A nanobody against a bacterial chromo domain-containing protein

The target is a chromo domain-containing protein from Gemmatimonadota, and the chain shown may be just one domain of it. Its site is a face of beta strands, bordered by loops and a helix, where acidic side chains lie among aromatic and aliphatic ones.

The target sequence is: MKDATLGGYIREHERPPAFEGRDGDSYTVEIITELSDEGTWCAYLFFLRWEGDEPIGHVESEYLVEAATEAAVRAEVGKLTLHEVRRVLDGLVSG

The starting nanobody is: EVQLVESGGGLVEAGGSLRLSCVASGLTSRIIIMAWFRQVPGQEREFVSHINVSGGSTYYADSVKGRFTISRDNAKNAMYLQMNELKPDDTAVYYCAAIVRYPGSGGGGRVELFWGQGTQVTVSS

Predicted complex (target, then binder):
Amino acid sequence: MKDATLGGYIREHERPPAFEGRDGDSYTVEIITELSDEGTWCAYLFFLRWEGDEPIGHVESEYLVEAATEAAVRAEVGKLTLHEVRRVLDGLVSG
Amino acid sequence: EVQLVESGGGLVEAGGSLRLSCVASGLTSRIIIMAWFRQVPGQEREFVSHINVSGGSTYYADSVKGRFTISRDNAKNAMYLQMNELKPDDTAVYYCAAIVRYPGSGGGGRVELFWGQGTQVTVSS
Repeated sequence: MKDATLGGYIREHERPPAFEGRDGDSYTVEIITELSDEGTWCAYLFFLRWEGDEPIGHVESEYLVEAATEAAVRAEVGKLTLHEVRRVLDGLVSG
Repeated sequence: EVQLVESGGGLVEAGGSLRLSCVASGLTSRIIIMAWFRQVPGQEREFVSHINVSGGSTYYADSVKGRFTISRDNAKNAMYLQMNELKPDDTAVYYCAAIVRYPGSGGGGRVELFWGQGTQVTVSS
């Protein structure tokens, strides 16, 4: 079985995937894109932390990709496999 | 800095449908997530659904999954909740919420949660 990508998962299911972080909490991931002051686009991962059905916090990655267009940065971040996304989350919640 | 106005609530028979609307104004370009919550007097506020503004991804509480559909109209800064197959247990005040992200200088950012005033939904048995 090939690893699903973040972009593929979102496109197929029209919802963000969910993960259990190594801290034991539940997280969902969003791709966030921003236009920089220099006119380039950046993208990062935004993880919303859940307690049951309630959003109680968040963690964010650094900017992962920079490119000329919003579509390009979203597509590039979307190439991350779900395993790679989990590794990013686990790095943000270690401590 | 973000104002949220809900509408569309009312009285409906069990099995019926309602469509709630939430219109955002103010600093709307920084909204990253819009959500619906509901509250029955004397109980804690309950999450219903949310939508990611960037990608359009949606989430639902288990109690409403398959019956409720959240959507957004980017041009109008509006969010909708289509509620089908309504049950008496869905009776509550429904609140629109928005999560706004403020970029920080020096690489830090923060988020702020804004709430509407709520709209009453009553489902008769």

Residues are numbered sequentially along each chain, not by an antibody scheme. Nothing here was measured: all structures and effects on binding are computed predictions. Each mutant is made from, and compared with, the best design so far, called the parent. Swaps are always in the binder.

Arg101→Tyr replaces a CDR3 arginine that forms salt bridges with the target's Glu34 and Glu60 and a hydrogen bond to its Tyr44. Predicted affinity falls sharply. The mutant cannot be placed reliably on the target, probably because a neutral ring cannot pair with the carboxylates.

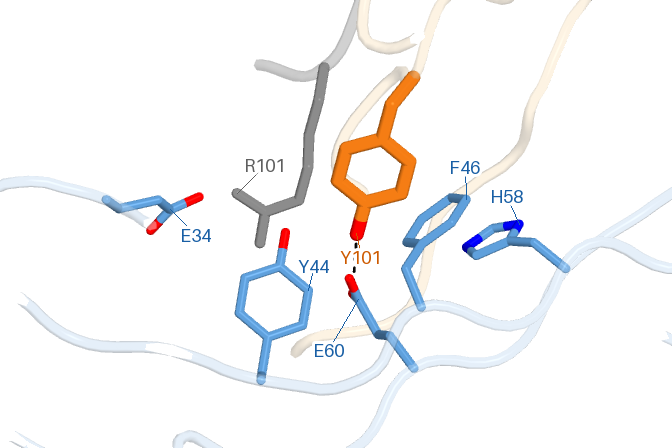
Arg101→Tyr near the target's Glu34, Tyr44 and Glu60, with the old side chain gray, the new one orange and target residues blue. Throughout, dashed lines are the polar contacts of just the one model drawn; the description keeps to bonds found in a majority of the models.

Gly55→Val + Tyr59→Met alters CDR2, where the glycine grazes the target's Arg74, and the tyrosine lies against its Pro16, Thr28 and Trp50 and hydrogen-bonds to the Pro16 backbone. Predicted affinity is essentially unchanged. Valine reaches the target's Ile31 and Arg74, while methionine keeps Thr28 and Trp50 but loses Pro16. Gain and loss may cancel.

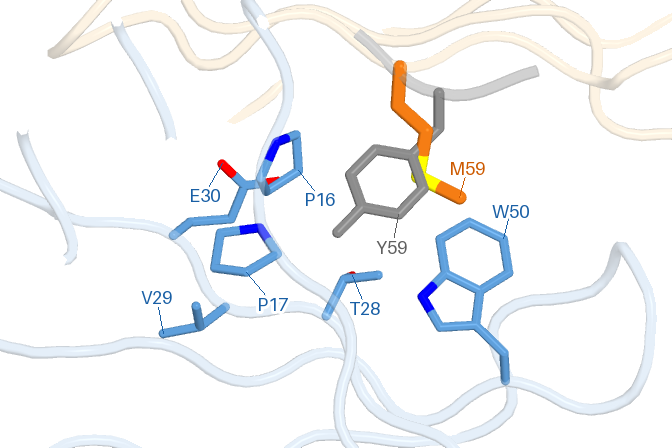
Tyr59→Met with the target's Pro16, Thr28 and Trp50.

Ser57→Val changes a CDR2 residue resting on the target's Arg15 and Pro16. The swap is expected neither to help nor to hurt. Valine only brushes the target's Ile10 and Arg74, which suggests that the serine's contacts contribute little.

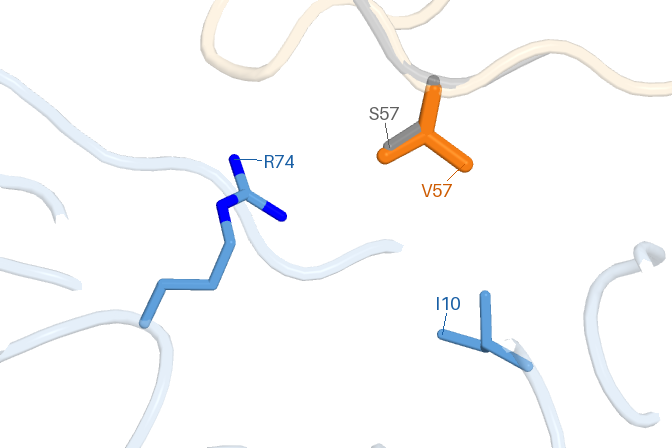
Ser57→Val with the target's Ile10 and Arg74, the old binder overlaid on the new pose.

His50→Met + Arg101→Tyr removes the arginine's salt bridges along with a histidine that hydrogen-bonds to the target's Glu30 and touches its Trp50. The pair is predicted to impair binding, and no dependable pose emerges. Losing the arginine could suffice to explain this, so the methionine's effect remains unknown.

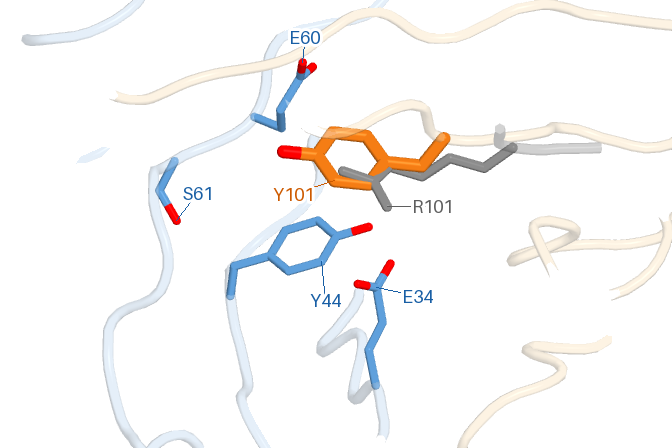
Arg101→Tyr, from the double mutant, beside the target's Glu34, Tyr44 and Glu60.

Ser54→Tyr enlarges a CDR2 residue held to the target's Arg74 by a backbone hydrogen bond. Predicted affinity falls. The arrangement of the complex becomes uncertain, perhaps because the ring has too little room.

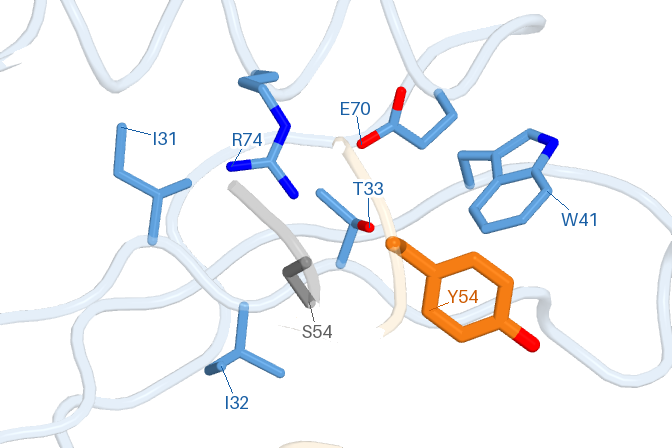
Ser54→Tyr among the target's Ile32, Thr33, Glu70 and Arg74.

Asn52→Arg replaces a CDR2 hydrogen-bond partner of the target's Glu30. This is predicted to diminish binding greatly, and the nanobody finds no well-defined position. Although the charge complements glutamate, arginine is probably too long for a spot that a short amide fits.

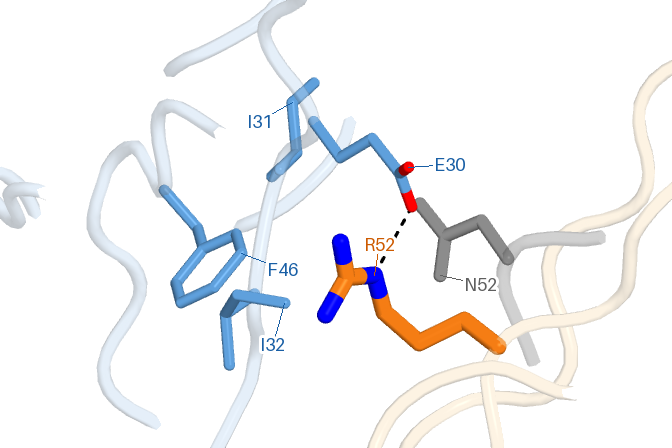
Asn52→Arg near the target's Glu30, Ile31 and Phe46.

Ser54→Pro + Tyr59→Lys changes both the serine bonded to the target's Arg74 and the tyrosine lying on its Pro16 and Trp50. Together the swaps are expected to hurt. With no trustworthy pose, the cause is open: proline may distort the loop, or lysine may sit poorly near the target's Arg15.

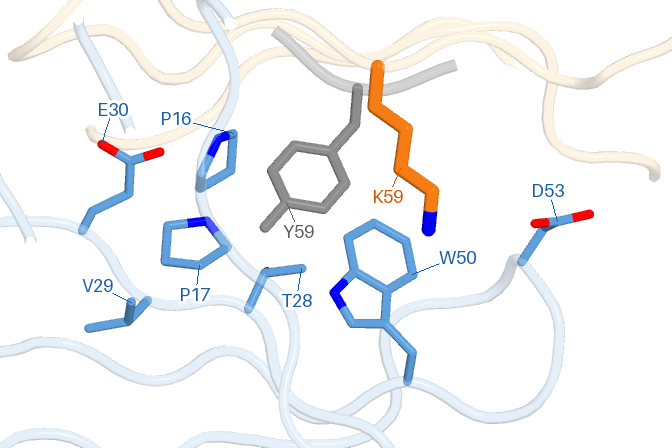
Tyr59→Lys with the target's Pro16, Thr28 and Trp50.

Tyr59→Phe removes only the hydroxyl that bonds to the backbone of the target's Pro16. Predicted affinity rises. The ring now lies against the target's Arg15, Pro16 and Trp50, and the binder's Arg101 gains a hydrogen bond to the target's Tyr63. Freed of its polar tether, the ring may settle more comfortably. This mutant becomes the parent.

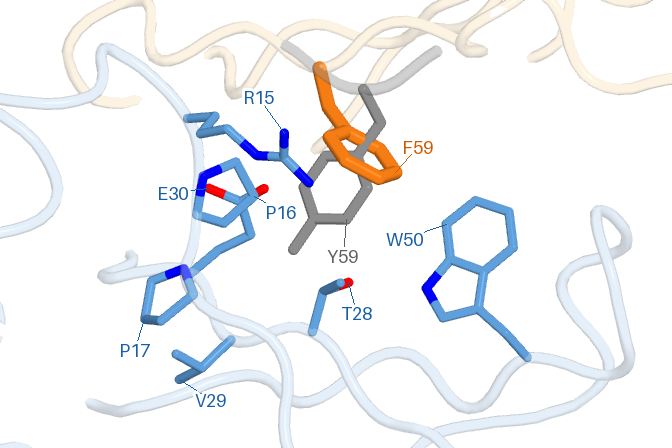
Tyr59→Phe with the target's Arg15, Pro16 and Trp50.

Arg101→Gln puts a neutral amide in place of the group that bridges the target's Glu34 and Glu60 and bonds to its Tyr44 and Tyr63. The swap is predicted to impair binding. Glutamine hydrogen-bonds to Glu34 and Tyr44 but loses Glu60 and Tyr63. Hydrogen bonding alone apparently cannot replace the arginine's charge and reach.

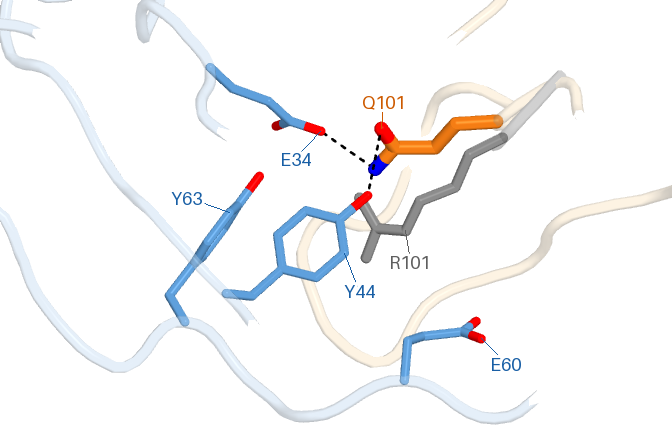
Arg101→Gln with the target's Glu34, Tyr44, Glu60 and Tyr63.

Gly55→His + Leu113→Phe enlarges the glycine at the fringe of the target's Arg74 and a CDR3 leucine with no persistent contact. Predicted affinity stays about level. Histidine bonds to the backbone of the target's Ile31 and leans on Arg74, while phenylalanine covers its Leu48 and Pro55. The binder's Phe59 loses the target's Trp50, but the contacts do not clearly explain the lack of gain.

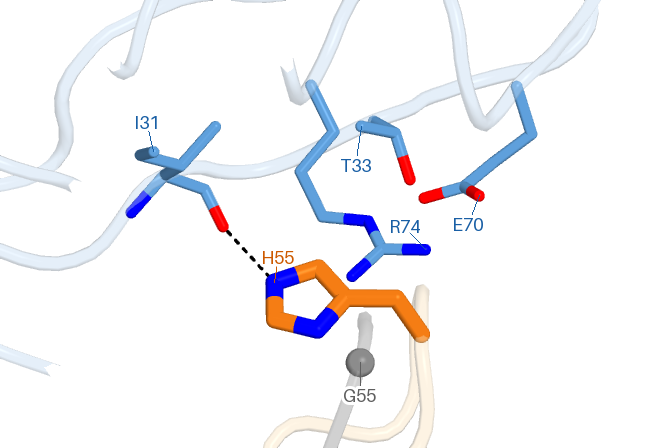
Gly55→His near the target's Ile31 and Arg74.

Val111→Ser + Leu113→Phe pairs the same leucine swap with a change to a CDR3 valine that touches the target's Phe46 and His58. This combination is predicted to boost binding. Serine stays against Phe46 and adds backbone hydrogen bonds with His58 and Glu60, plus a side-chain bond to Glu60. Phenylalanine again covers Leu48 and Pro55. Polar anchoring and nonpolar burial may work together, though neither swap is tested alone. Both pass into the new parent.

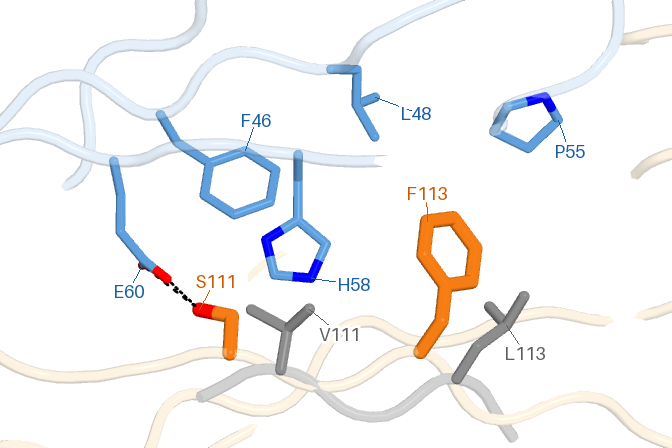
Val111→Ser + Leu113→Phe with the target's Phe46, Leu48, Pro55, His58 and Glu60.

Gly55→His, now alone, replaces a glycine that skims the target's Glu70 and Arg74. No appreciable change in binding is predicted. Histidine again meets the target's Ile31 backbone and Arg74, but the binder's Ser54 loses its backbone bond to Arg74, so one contact may simply be traded for another.

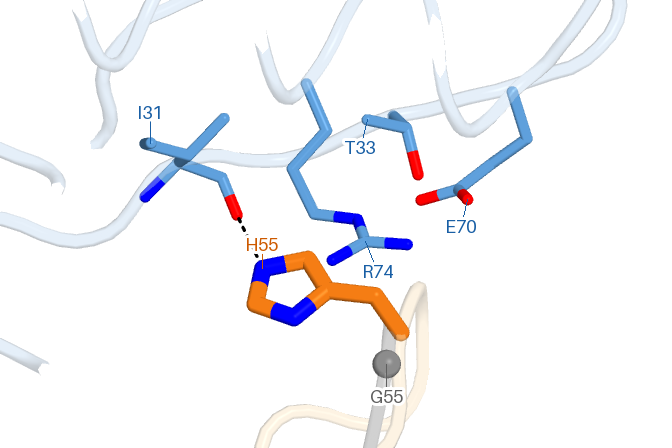
Gly55→His with the target's Ile31, Glu70 and Arg74.

Phe113→Pro removes the ring lying over the target's Leu48 and Pro55. Predicted affinity falls steeply. Proline retains only Pro55, the nanobody shifts, and its Ser111 loses its hydrogen bonds to the target's Glu60. The likely cost is both a bared nonpolar patch and an altered CDR3 backbone.

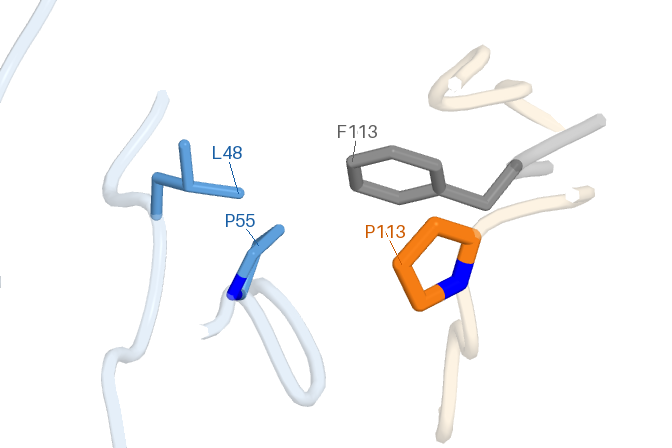
Phe113→Pro with the target's Leu48 and Pro55.

Arg101→Lys + Ser111→Val changes the arginine linking the target's Glu34, Tyr44 and Glu60 and the serine bonded to its His58 and Glu60. The mutant is expected to hurt binding badly. Lysine keeps the Glu34 salt bridge and touches Tyr44, and valine rests on Phe46 and His58, but neither holds Glu60. Releasing that glutamate is a plausible cause, although the blame cannot be divided between the swaps.

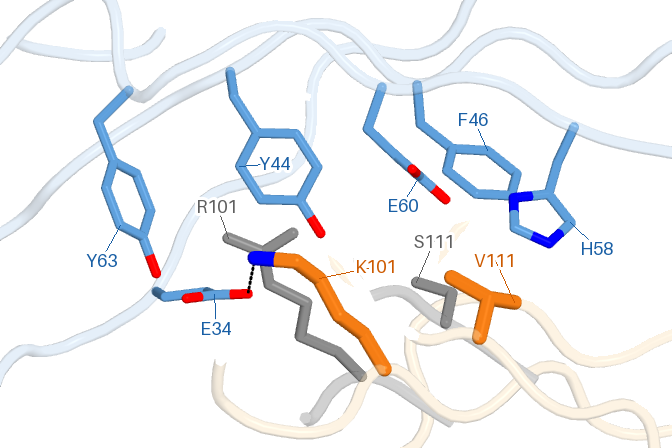
Arg101→Lys + Ser111→Val with the target's Glu34, Tyr44, His58 and Glu60.

Arg30→Ser shortens a CDR1 residue that has no lasting contact with the target. The swap is predicted to improve binding. Serine makes no steady contact either, though the binder's framework Phe47 gains a backbone hydrogen bond to the target's Asp53. The contacts offer no direct explanation, and the effect may be indirect. The serine is carried forward.

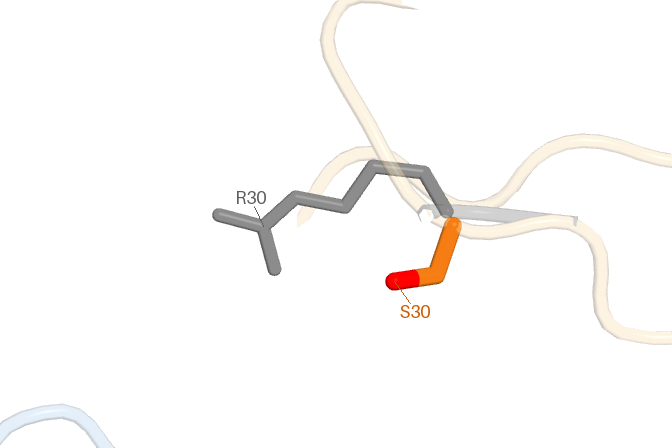
Arg30→Ser, with no target residue near enough to be drawn.

Ser57→Ala trims a residue that, in this parent, no longer touches the target consistently. Predicted affinity holds steady. Alanine also stays clear, while the binder's Phe59 picks up the target's Ile10. As with valine, the position seems tolerant.

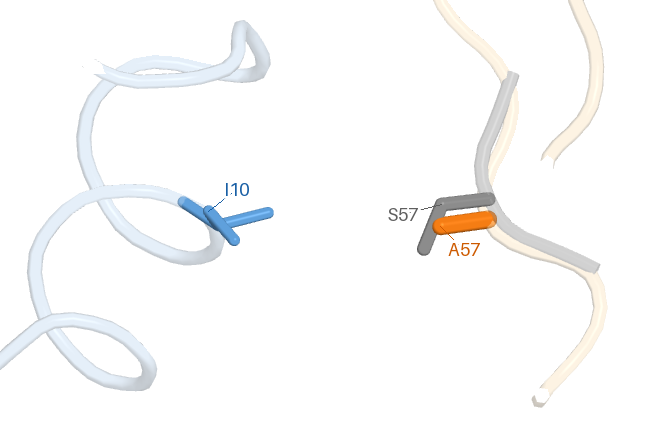
Ser57→Ala near the target's Ile10.

Ser54→Asn alters a serine that now touches the target's Ile32, hydrogen-bonds to the side chain and backbone of its Thr33, and keeps the backbone bond to Arg74. This is predicted to diminish binding. Asparagine preserves the Ile32 and Thr33 contacts but loses Arg74. Since Gly55→His loses that bond without a net penalty, tight space may matter too, as the tyrosine result suggests.

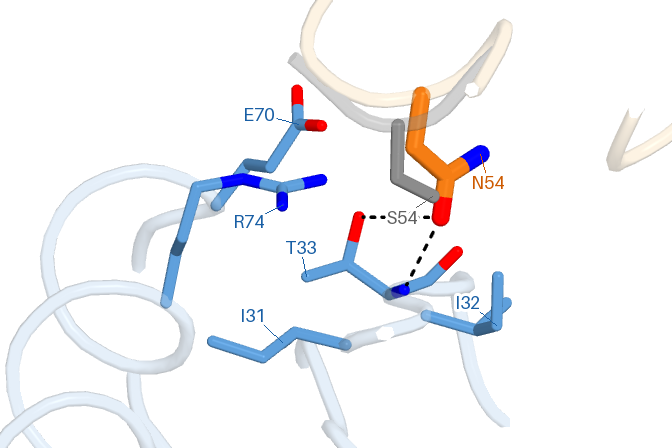
Ser54→Asn with the target's Ile32, Thr33 and Arg74.

The best design carries Arg30→Ser + Tyr59→Phe + Val111→Ser + Leu113→Phe. Its predicted affinity is far above that of the starting nanobody, and its interface is modelled with confidence.

Its sequence is: EVQLVESGGGLVEAGGSLRLSCVASGLTSSIIIMAWFRQVPGQEREFVSHINVSGGSTFYADSVKGRFTISRDNAKNAMYLQMNELKPDDTAVYYCAAIVRYPGSGGGGRSEFFWGQGTQVTVSS

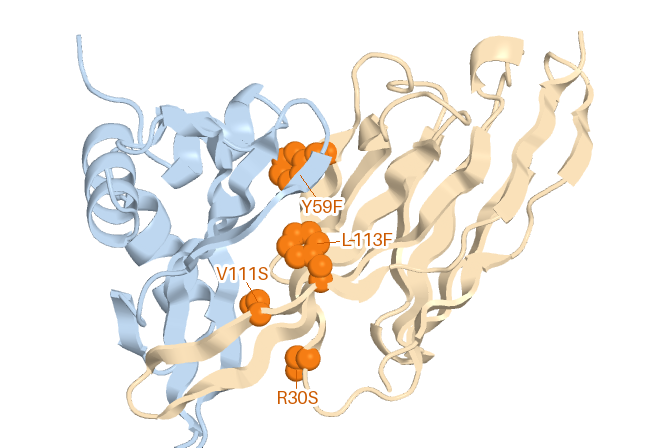
The final complex, with the target pale blue, the binder pale orange and side chains that differ from the start as orange spheres.

The predictions favor a binder that answers the target's glutamates with precisely sized partners. Arginine at binder position 101 spans the target's Glu34 and Glu60, serine at 111 also secures Glu60, and His50 and Asn52 bond to the target's Glu30. A small serine suits binder position 54, beside the target's Thr33 and Arg74. Around these polar anchors, phenylalanine is favored at binder position 59, against the target's Arg15 and Pro16, and at 113, over its Leu48 and Pro55, while the binder's Ile32, Ile33 and Ile99 cover the target's Phe46.

Serine is preferred to arginine at binder position 30, for unclear reasons, and positions 55 and 57 tolerate the swaps tried without gain. The predictions argue against replacing the binder's Arg101, putting arginine at 52, enlarging 54 or placing proline at 113.